# A minibinder against a YbaB/EbfC family protein

The target was a YbaB/EbfC DNA-binding family protein from Saccharopolyspora.

Target sequence: MADDVRGQGSAAGGAVRVTVGADGKIDELHLEPRLLGSGVAAIADAVREAVNAAQDDVAAKPQPDRTMQAFETELDKLSDGFERAIEKVTRNLAEAQKRLEQ

Starting binder sequence: SFEQIQKGIDLVKALGAAFLDTVRNEGARAVEAAWERILALFRERIADPEIAEFVVAFFVENFGGIYRELLDAVRKRDAFRRAYPGIYPLLPDQ

The predicted pose of the binder on its target:
């Protein structure tokens, strides 16, 4: 699954820290108390910056090896079935050939 | 004839193995092309055209269902690889 991949972002010297999930939604938002002296506009700007950075970070990360493994497992299973069908058909043809020789 | 039946057996083994190699290593367009090449090779290598068409029909009847399942699975893998191009490079003839 891709759900284990998360993005990190920060702003205001680390006073704002954001974690987002693979879908880009905010999982965690942390604000240091020292931000209270900055004023509302500076805090809003810092949060927007940290969220954008976290979203850029998750977008740059590789997503899921587990889903690829599931596709490869299914292909292996089907390929094994095809190979067994080849063996069965060739045995049946060889048996029919022996009967014609009699 | 006896020789044509043995040739059919040998072709099924060789072409089946090559087809599965394509399934494992290449994309859906290559898999489709490999399937059609198999049918063409039966027609090319079996001298009697009535026997050639019988072998083609027999092969499609016995392997067509499994082929469709394999092709569907390869197409899903191809689509997934396209969604993550930084991790999974495209396979030949996706």
């Amino acid at each position: 699954m891709a759900d284990d991949v998360r993005g990190q972002g920060s702003a205001a010297g680390g006073a704002v820290r954001v974690t987002v999930g693979a879908d880009g939604k905010i999982d965690e938002l942390h604000l240091e108390p020292r931000l209270l002296g900055s004023g509302v506009a500076a805090i809003a700007d810092a949060v927007r910056e940290a969220v954008n950075a976290a979203q850029d970070d998750v977008a740059a990360k590789p997503q899921p090896d587990r889903t690829m493994q599931a596709f490869e497992t299914e292909l292996d299973k089907l390929s094994d079935g095809f190979e067994r069908a080849i063996e069965k058909v060739t045995r049946n043809l060889a048996e029919a050939q022996k009967r014609l020789e009699q | 004839s006896f020789e044509q039946i043995q040739k059919g057996i040998d072709l099924v083994k060789a072409l089946g193995a090559a087809f599965l190699d394509t399934v494992r290593n290449e994309g859906a367009r290559a898999v489709e092309a490999a399937w059609e090449r198999i049918l063409a090779l039966f027609r090319e290598r079996i001298a009697d055209p009535e026997i050639a068409e019988f072998v083609v029909a027999f092969f499609v009847e016995n392997f067509g269902g499994i082929y469709r399942e394999l092709l569907d699975a390869v197409r899903k893998r191809d689509a997934f690889r396209r969604a993550y191009p930084g991790i999974y490079p495209l396979l030949p003839d996706q």

All structures and changes in binding were computational predictions, and none was confirmed by measurement.

## The binder's tail loop and third helix

The first design changed binder Ile87, a loop residue that grazed target Gln63, to Leu. In summary, the predicted effect was neutral, and the start remained the running best. Leu87 reached target Ala2 and Pro64, but these contacts apparently added little.

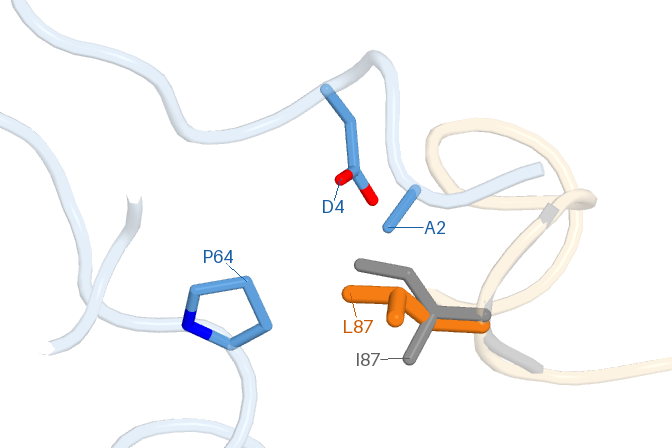
Ile87 to Leu near target Ala2, Asp4 and Pro64, with the old side chain gray, the new one orange and target residues blue. The close-ups each come from a single predicted structure, whose polar contacts are dashed; the text counts only contacts that most of the models share.

Binder Ile66, which rested against target Phe82, was mutated to Tyr. Checked in silico, this looked like an upgrade, and it became the running best. Tyr66 covered target Gly81 and Ala85 as well as Phe82, probably because those small residues left room for a broad ring.

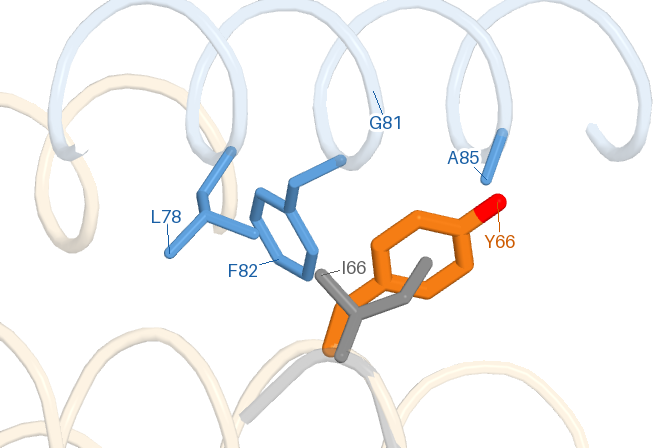
Ile66 to Tyr near target Leu78, Gly81, Phe82 and Ala85.

## The ends and middle of the target helix

The next design combined Phe2 to Ser, Val74 to Ala and Phe80 to Val. Phe2 had met target Gln97 and Glu101, Val74 had brushed target Leu75, and Phe80 had covered target Pro64, Thr67, Met68 and Phe71. Against the running best, the variant was predicted to bind more weakly. Ser2 hydrogen-bonded to both partners and binder Arg24 gained a salt bridge to target Glu83, but Val80 lost Pro64 and Thr67, a possible cause of the decline.

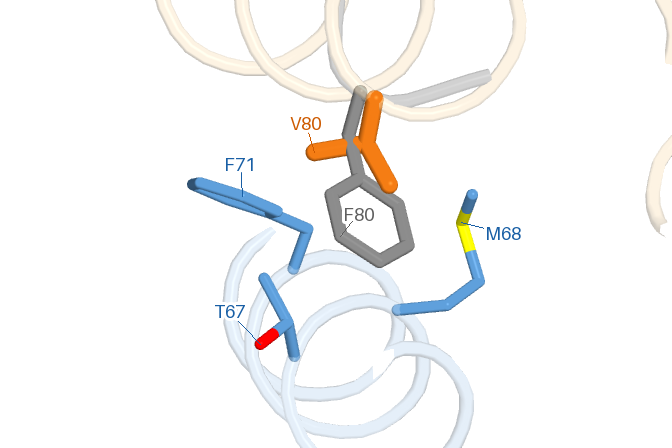
Phe80 to Val near target Thr67, Met68 and Phe71.

Phe2 to Lys came with Gly16 to Trp and Ala73 to Gly. Gly16 had lain near target Phe82 and Ile86, and Ala73 against target Leu75. By the model's reckoning, this was a far weaker binder than the running best. Lys2 lost target Glu101, Gly73 scarcely reached Leu75, and Trp16 pressed on Phe82 and Ile86. Crowding by tryptophan or loosening of the helix by glycine may have contributed.

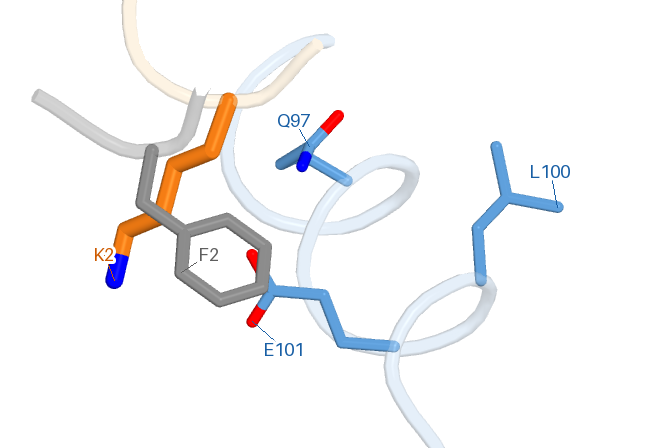
Phe2 to Lys near target Gln97, Leu100 and Glu101.

Arg24 to Asn was paired with Tyr88 to Val. Arg24 had skimmed target Asp76 and Ser79, while Tyr88 had hydrogen-bonded to target Pro64 and Asp65 and leaned on Met68. The prediction for the pair was a setback. Asn24 stayed marginal and Val88 made no lasting contact, suggesting that the loop had lost an anchor.

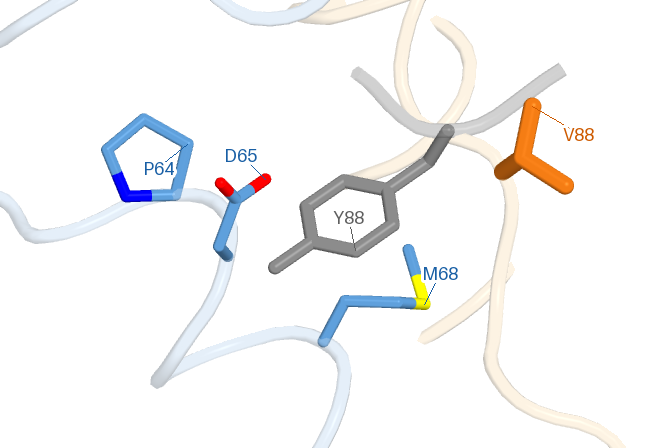
Tyr88 to Val near target Pro64, Asp65 and Met68.

Gln6 to His, at the fringe of target Gln97, accompanied Tyr66 to Ile and Phe80 to Leu, at the rings facing target Phe82 and Phe71. In silico, this looked like a large downgrade. His6 made no stable contact, Ile66 exchanged target Ala85 for Leu78, and Leu80 missed target Pro64. The aliphatic side chains probably fitted these surfaces less well than rings.

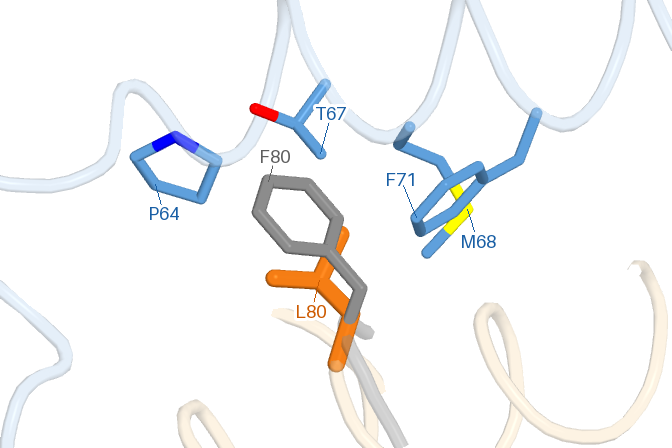
Phe80 to Leu near target Pro64, Thr67, Met68 and Phe71.

The same rings changed in Tyr66 to Phe and Phe80 to Asp, while binder Glu69, a partner of target Leu78, became Ala. Relative to the running best, predicted binding was far weaker. The variant could not be placed reliably, so contacts offered no explanation, although aspartate would plausibly suit a largely nonpolar patch poorly.

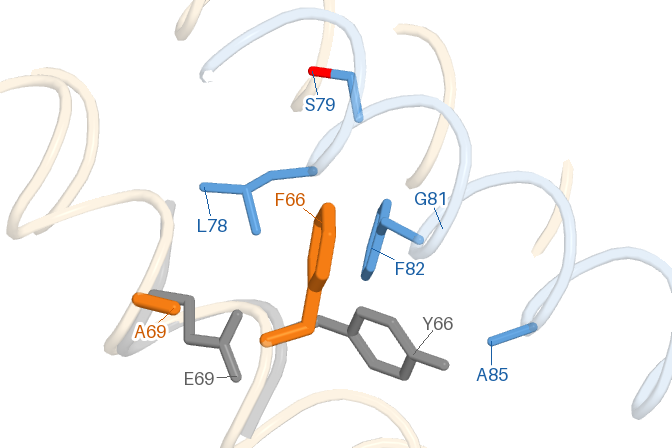
Tyr66 to Phe and Glu69 to Ala, overlaid on the earlier pose near target Leu78, Gly81, Phe82 and Ala85.

## The faces of the binder's first and third helices

Lys13 to Gln and Lys76 to Val altered residues lying against target Thr90 and Phe71, respectively. The model judged this variant a weaker binder than the running best. Both contacts persisted, leaving the result unexplained, though losing positive charge near an acidic target may have mattered.

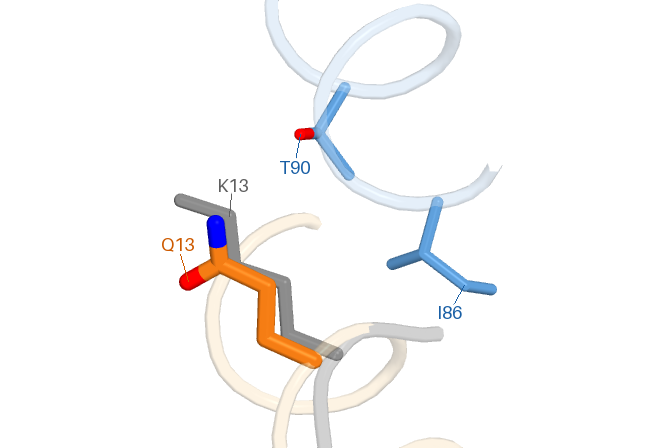
Lys13 to Gln near target Ile86 and Thr90.

Phe19 to Tyr added a hydroxyl to a ring touching target Phe82. The computed result was a setback. Tyr19 kept the contact, so the cost perhaps came from placing a polar group in nonpolar surroundings.

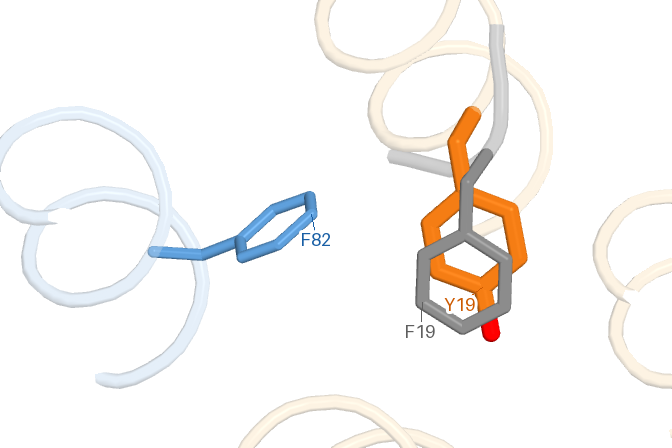
Phe19 to Tyr near target Phe82.

Phe80 to Val was then tested alone, replacing the ring that spanned target Pro64, Thr67, Met68 and Phe71. Checked computationally, it looked like a downgrade. Val80 held only Met68 and Phe71, which suggested that the ring's reach was useful in this background.

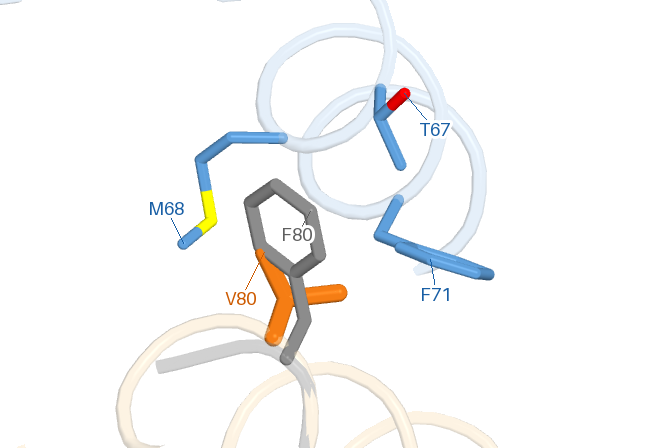
Phe80 to Val as a single mutation, near target Thr67, Met68 and Phe71.

Binder Ile9, nestled among target Thr90, Leu93 and Ala94, became Glu. Compared with the running best, the variant was expected to bind more weakly. Glu9 lost Leu93 and only grazed the others, probably because a carboxylate prefers water to a hydrophobic surface.

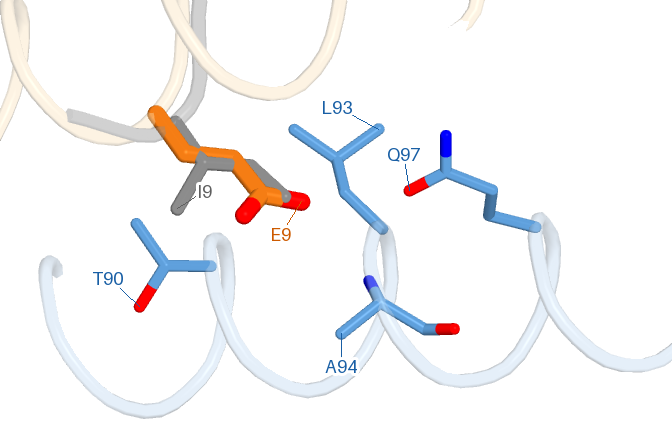
Ile9 to Glu near target Thr90, Leu93, Ala94 and Gln97.

Arg24 to Lys, beside target Asp76 and Ser79, came with Arg82 to Pro, at a binder position without lasting target contact. By the model's estimate, this was a weaker binder than the running best. Neither new residue engaged the target, though binder Arg81 gained a salt bridge to target Glu72. Proline may have disturbed the third helix.

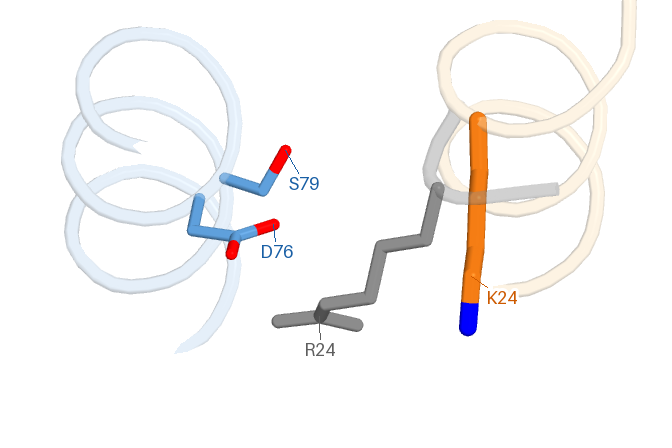
Arg24 to Lys near target Asp76 and Ser79.

Leu20 to Trp was combined with Tyr88 to Arg. Leu20 had touched target Ser79, Phe82 and Glu83, and Tyr88 had held target Pro64, Asp65 and Met68. In sum, the prediction was a large setback. No trustworthy pose emerged, so crowding by Trp20 and loss of the loop's hydrogen bonds remained conjectures.

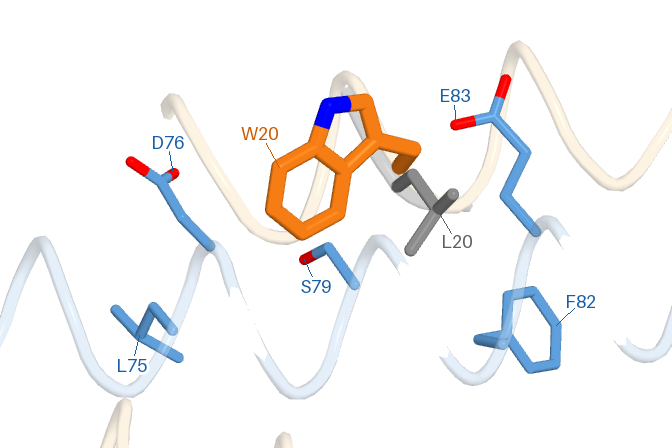
Leu20 to Trp, overlaid on the earlier pose near target Ser79, Phe82 and Glu83.

Another design joined Phe2 to Asn, Ala73 to Trp and Ala83 to Tyr. Phe2 had faced target Gln97 and Glu101, Ala73 had met target Leu75, and Ala83 had no regular partner. In silico, this looked like a wash, and it was not kept. Asn2 hydrogen-bonded to Glu101, Trp73 spread across target Phe71, Glu74, Leu75 and Leu78, and Tyr83 stayed unengaged. Binder Leu70 lost target Phe82, perhaps offsetting the gains.

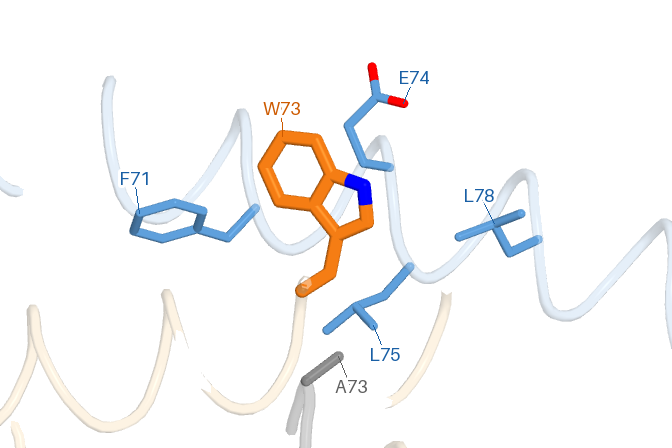
Ala73 to Trp near target Phe71, Glu74, Leu75 and Leu78.

## The binder's amino terminus and third helix

Phe2 to Ser, facing target Gln97 and Glu101, returned alongside Phe63 to Ala. Phe63 had contacted target Phe82, Ala85, Ile86 and Val89. Against the running best, the variant was predicted to bind far more tightly, and both mutations were carried forward. Ser2 hydrogen-bonded to Gln97 and Glu101, while Ala63 kept only Phe82. Binder Ile5 gained target Leu93 and Leu100, and binder Gln6 bonded to Gln97. Removing bulk may have let the helices settle better, but neither mutation was tested alone.

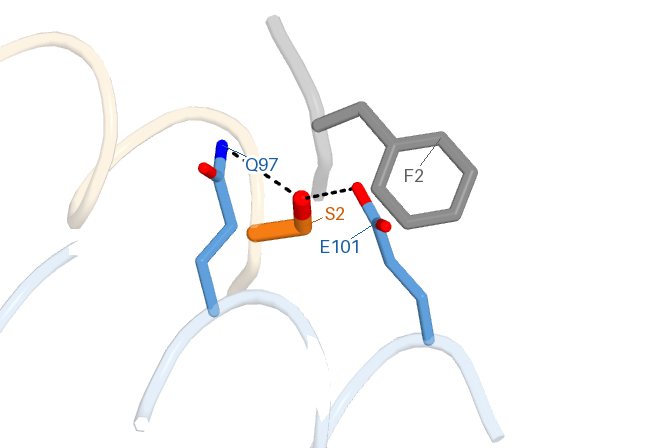
Phe2 to Ser near target Gln97 and Glu101.

Ile5 to Leu, Leu70 to Met and Phe80 to Val followed. Ile5 had touched target Leu93, Gln97 and Leu100, Leu70 had met target Leu78 and Phe82, and Phe80 had occupied its usual patch. The model rated this about as good a binder as the running best, which stayed unchanged. Leu5 exchanged Leu93 for target Ala96, and Met70 added target Leu75, possibly compensating for the shorter reach of Val80.

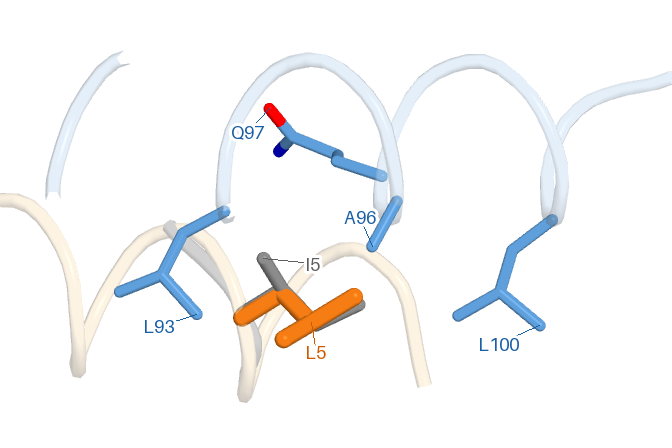
Ile5 to Leu near target Leu93, Ala96, Gln97 and Leu100.

Ile5 to Leu was also combined with Phe58 to Gln and Ala73 to Val. Phe58 had rested on target Val89 and Asn92, and Ala73 on target Leu75. The predicted result was an improvement, and this became the running best. Gln58 kept both partners and hydrogen-bonded to Asn92, Val73 added target Glu74, and binder Leu5 and Phe54 reached target Ala96. Pairing two amides may have helped, though the credit could not be divided.

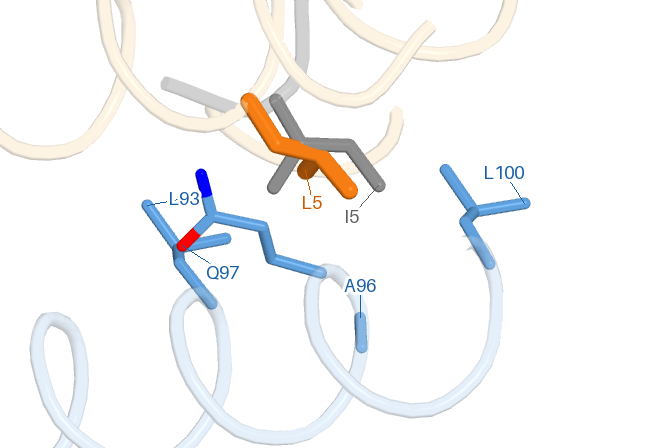
Ile5 to Leu beside target Leu93, Ala96, Gln97 and Leu100.

Leu5 to Tyr and Phe80 to Tyr altered opposite ends of the interface, one against target Ala96, Gln97 and Leu100, the other on the patch from target Pro64 to Phe71. Checked in silico, the pair looked like a downgrade. Tyr5 kept its partners and Tyr80 hydrogen-bonded to target Asp65. However, binder Tyr80, Tyr84 and Tyr88 lost their packing against Pro64, and binder Phe54 left Ala96. These losses probably outweighed the new bond and fresh loop contacts elsewhere.

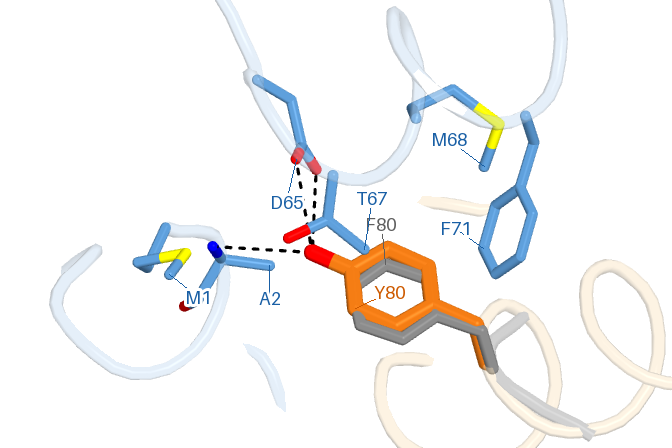
Phe80 to Tyr near target Asp65, Thr67, Met68 and Phe71.

## The whole interface

The best design carried Phe2 to Ser, Ile5 to Leu, Phe58 to Gln, Phe63 to Ala, Ile66 to Tyr and Ala73 to Val, and was predicted to bind far better than the start.

Final binder sequence: SSEQLQKGIDLVKALGAAFLDTVRNEGARAVEAAWERILALFRERIADPEIAEFVVAQFVENAGGYYRELLDVVRKRDAFRRAYPGIYPLLPDQ

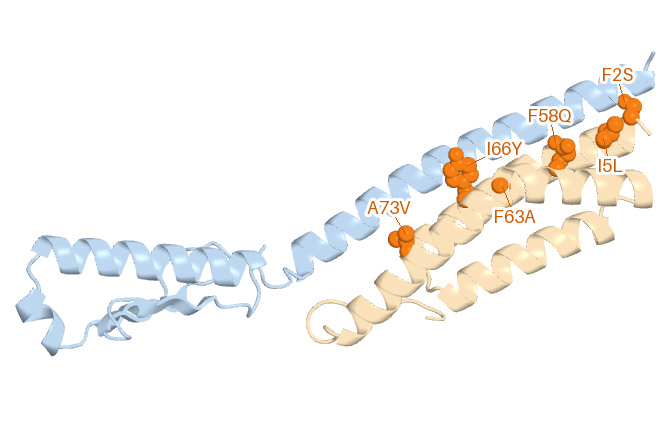
The final complex, with the target pale blue, the binder pale orange and side chains that differ from the start as orange spheres.

The predictions favored a long, mostly nonpolar binder face along the target helix: Ile9 against target Leu93, Phe19, Leu20 and Tyr66 around target Phe82, and Phe80 over the patch from target Pro64 to Phe71. The best design supplemented this with hydrogen bonds from binder Ser2, Gln6, Gln58 and Tyr88. A small residue at binder position 63 and aliphatic ones at 5 and 73 were also favored, although, like Ser2 and Gln58, only in combinations.

The predictions argued against a carboxylate at binder position 9, a hydroxyl on the ring at 19, and an uncompensated valine at 80. Combined mutations also cautioned against replacing Tyr88, removing both Lys13 and Lys76, or putting glycine or proline in the third helix. Fit appeared to matter more than bulk, since extra contacts often brought no predicted gain.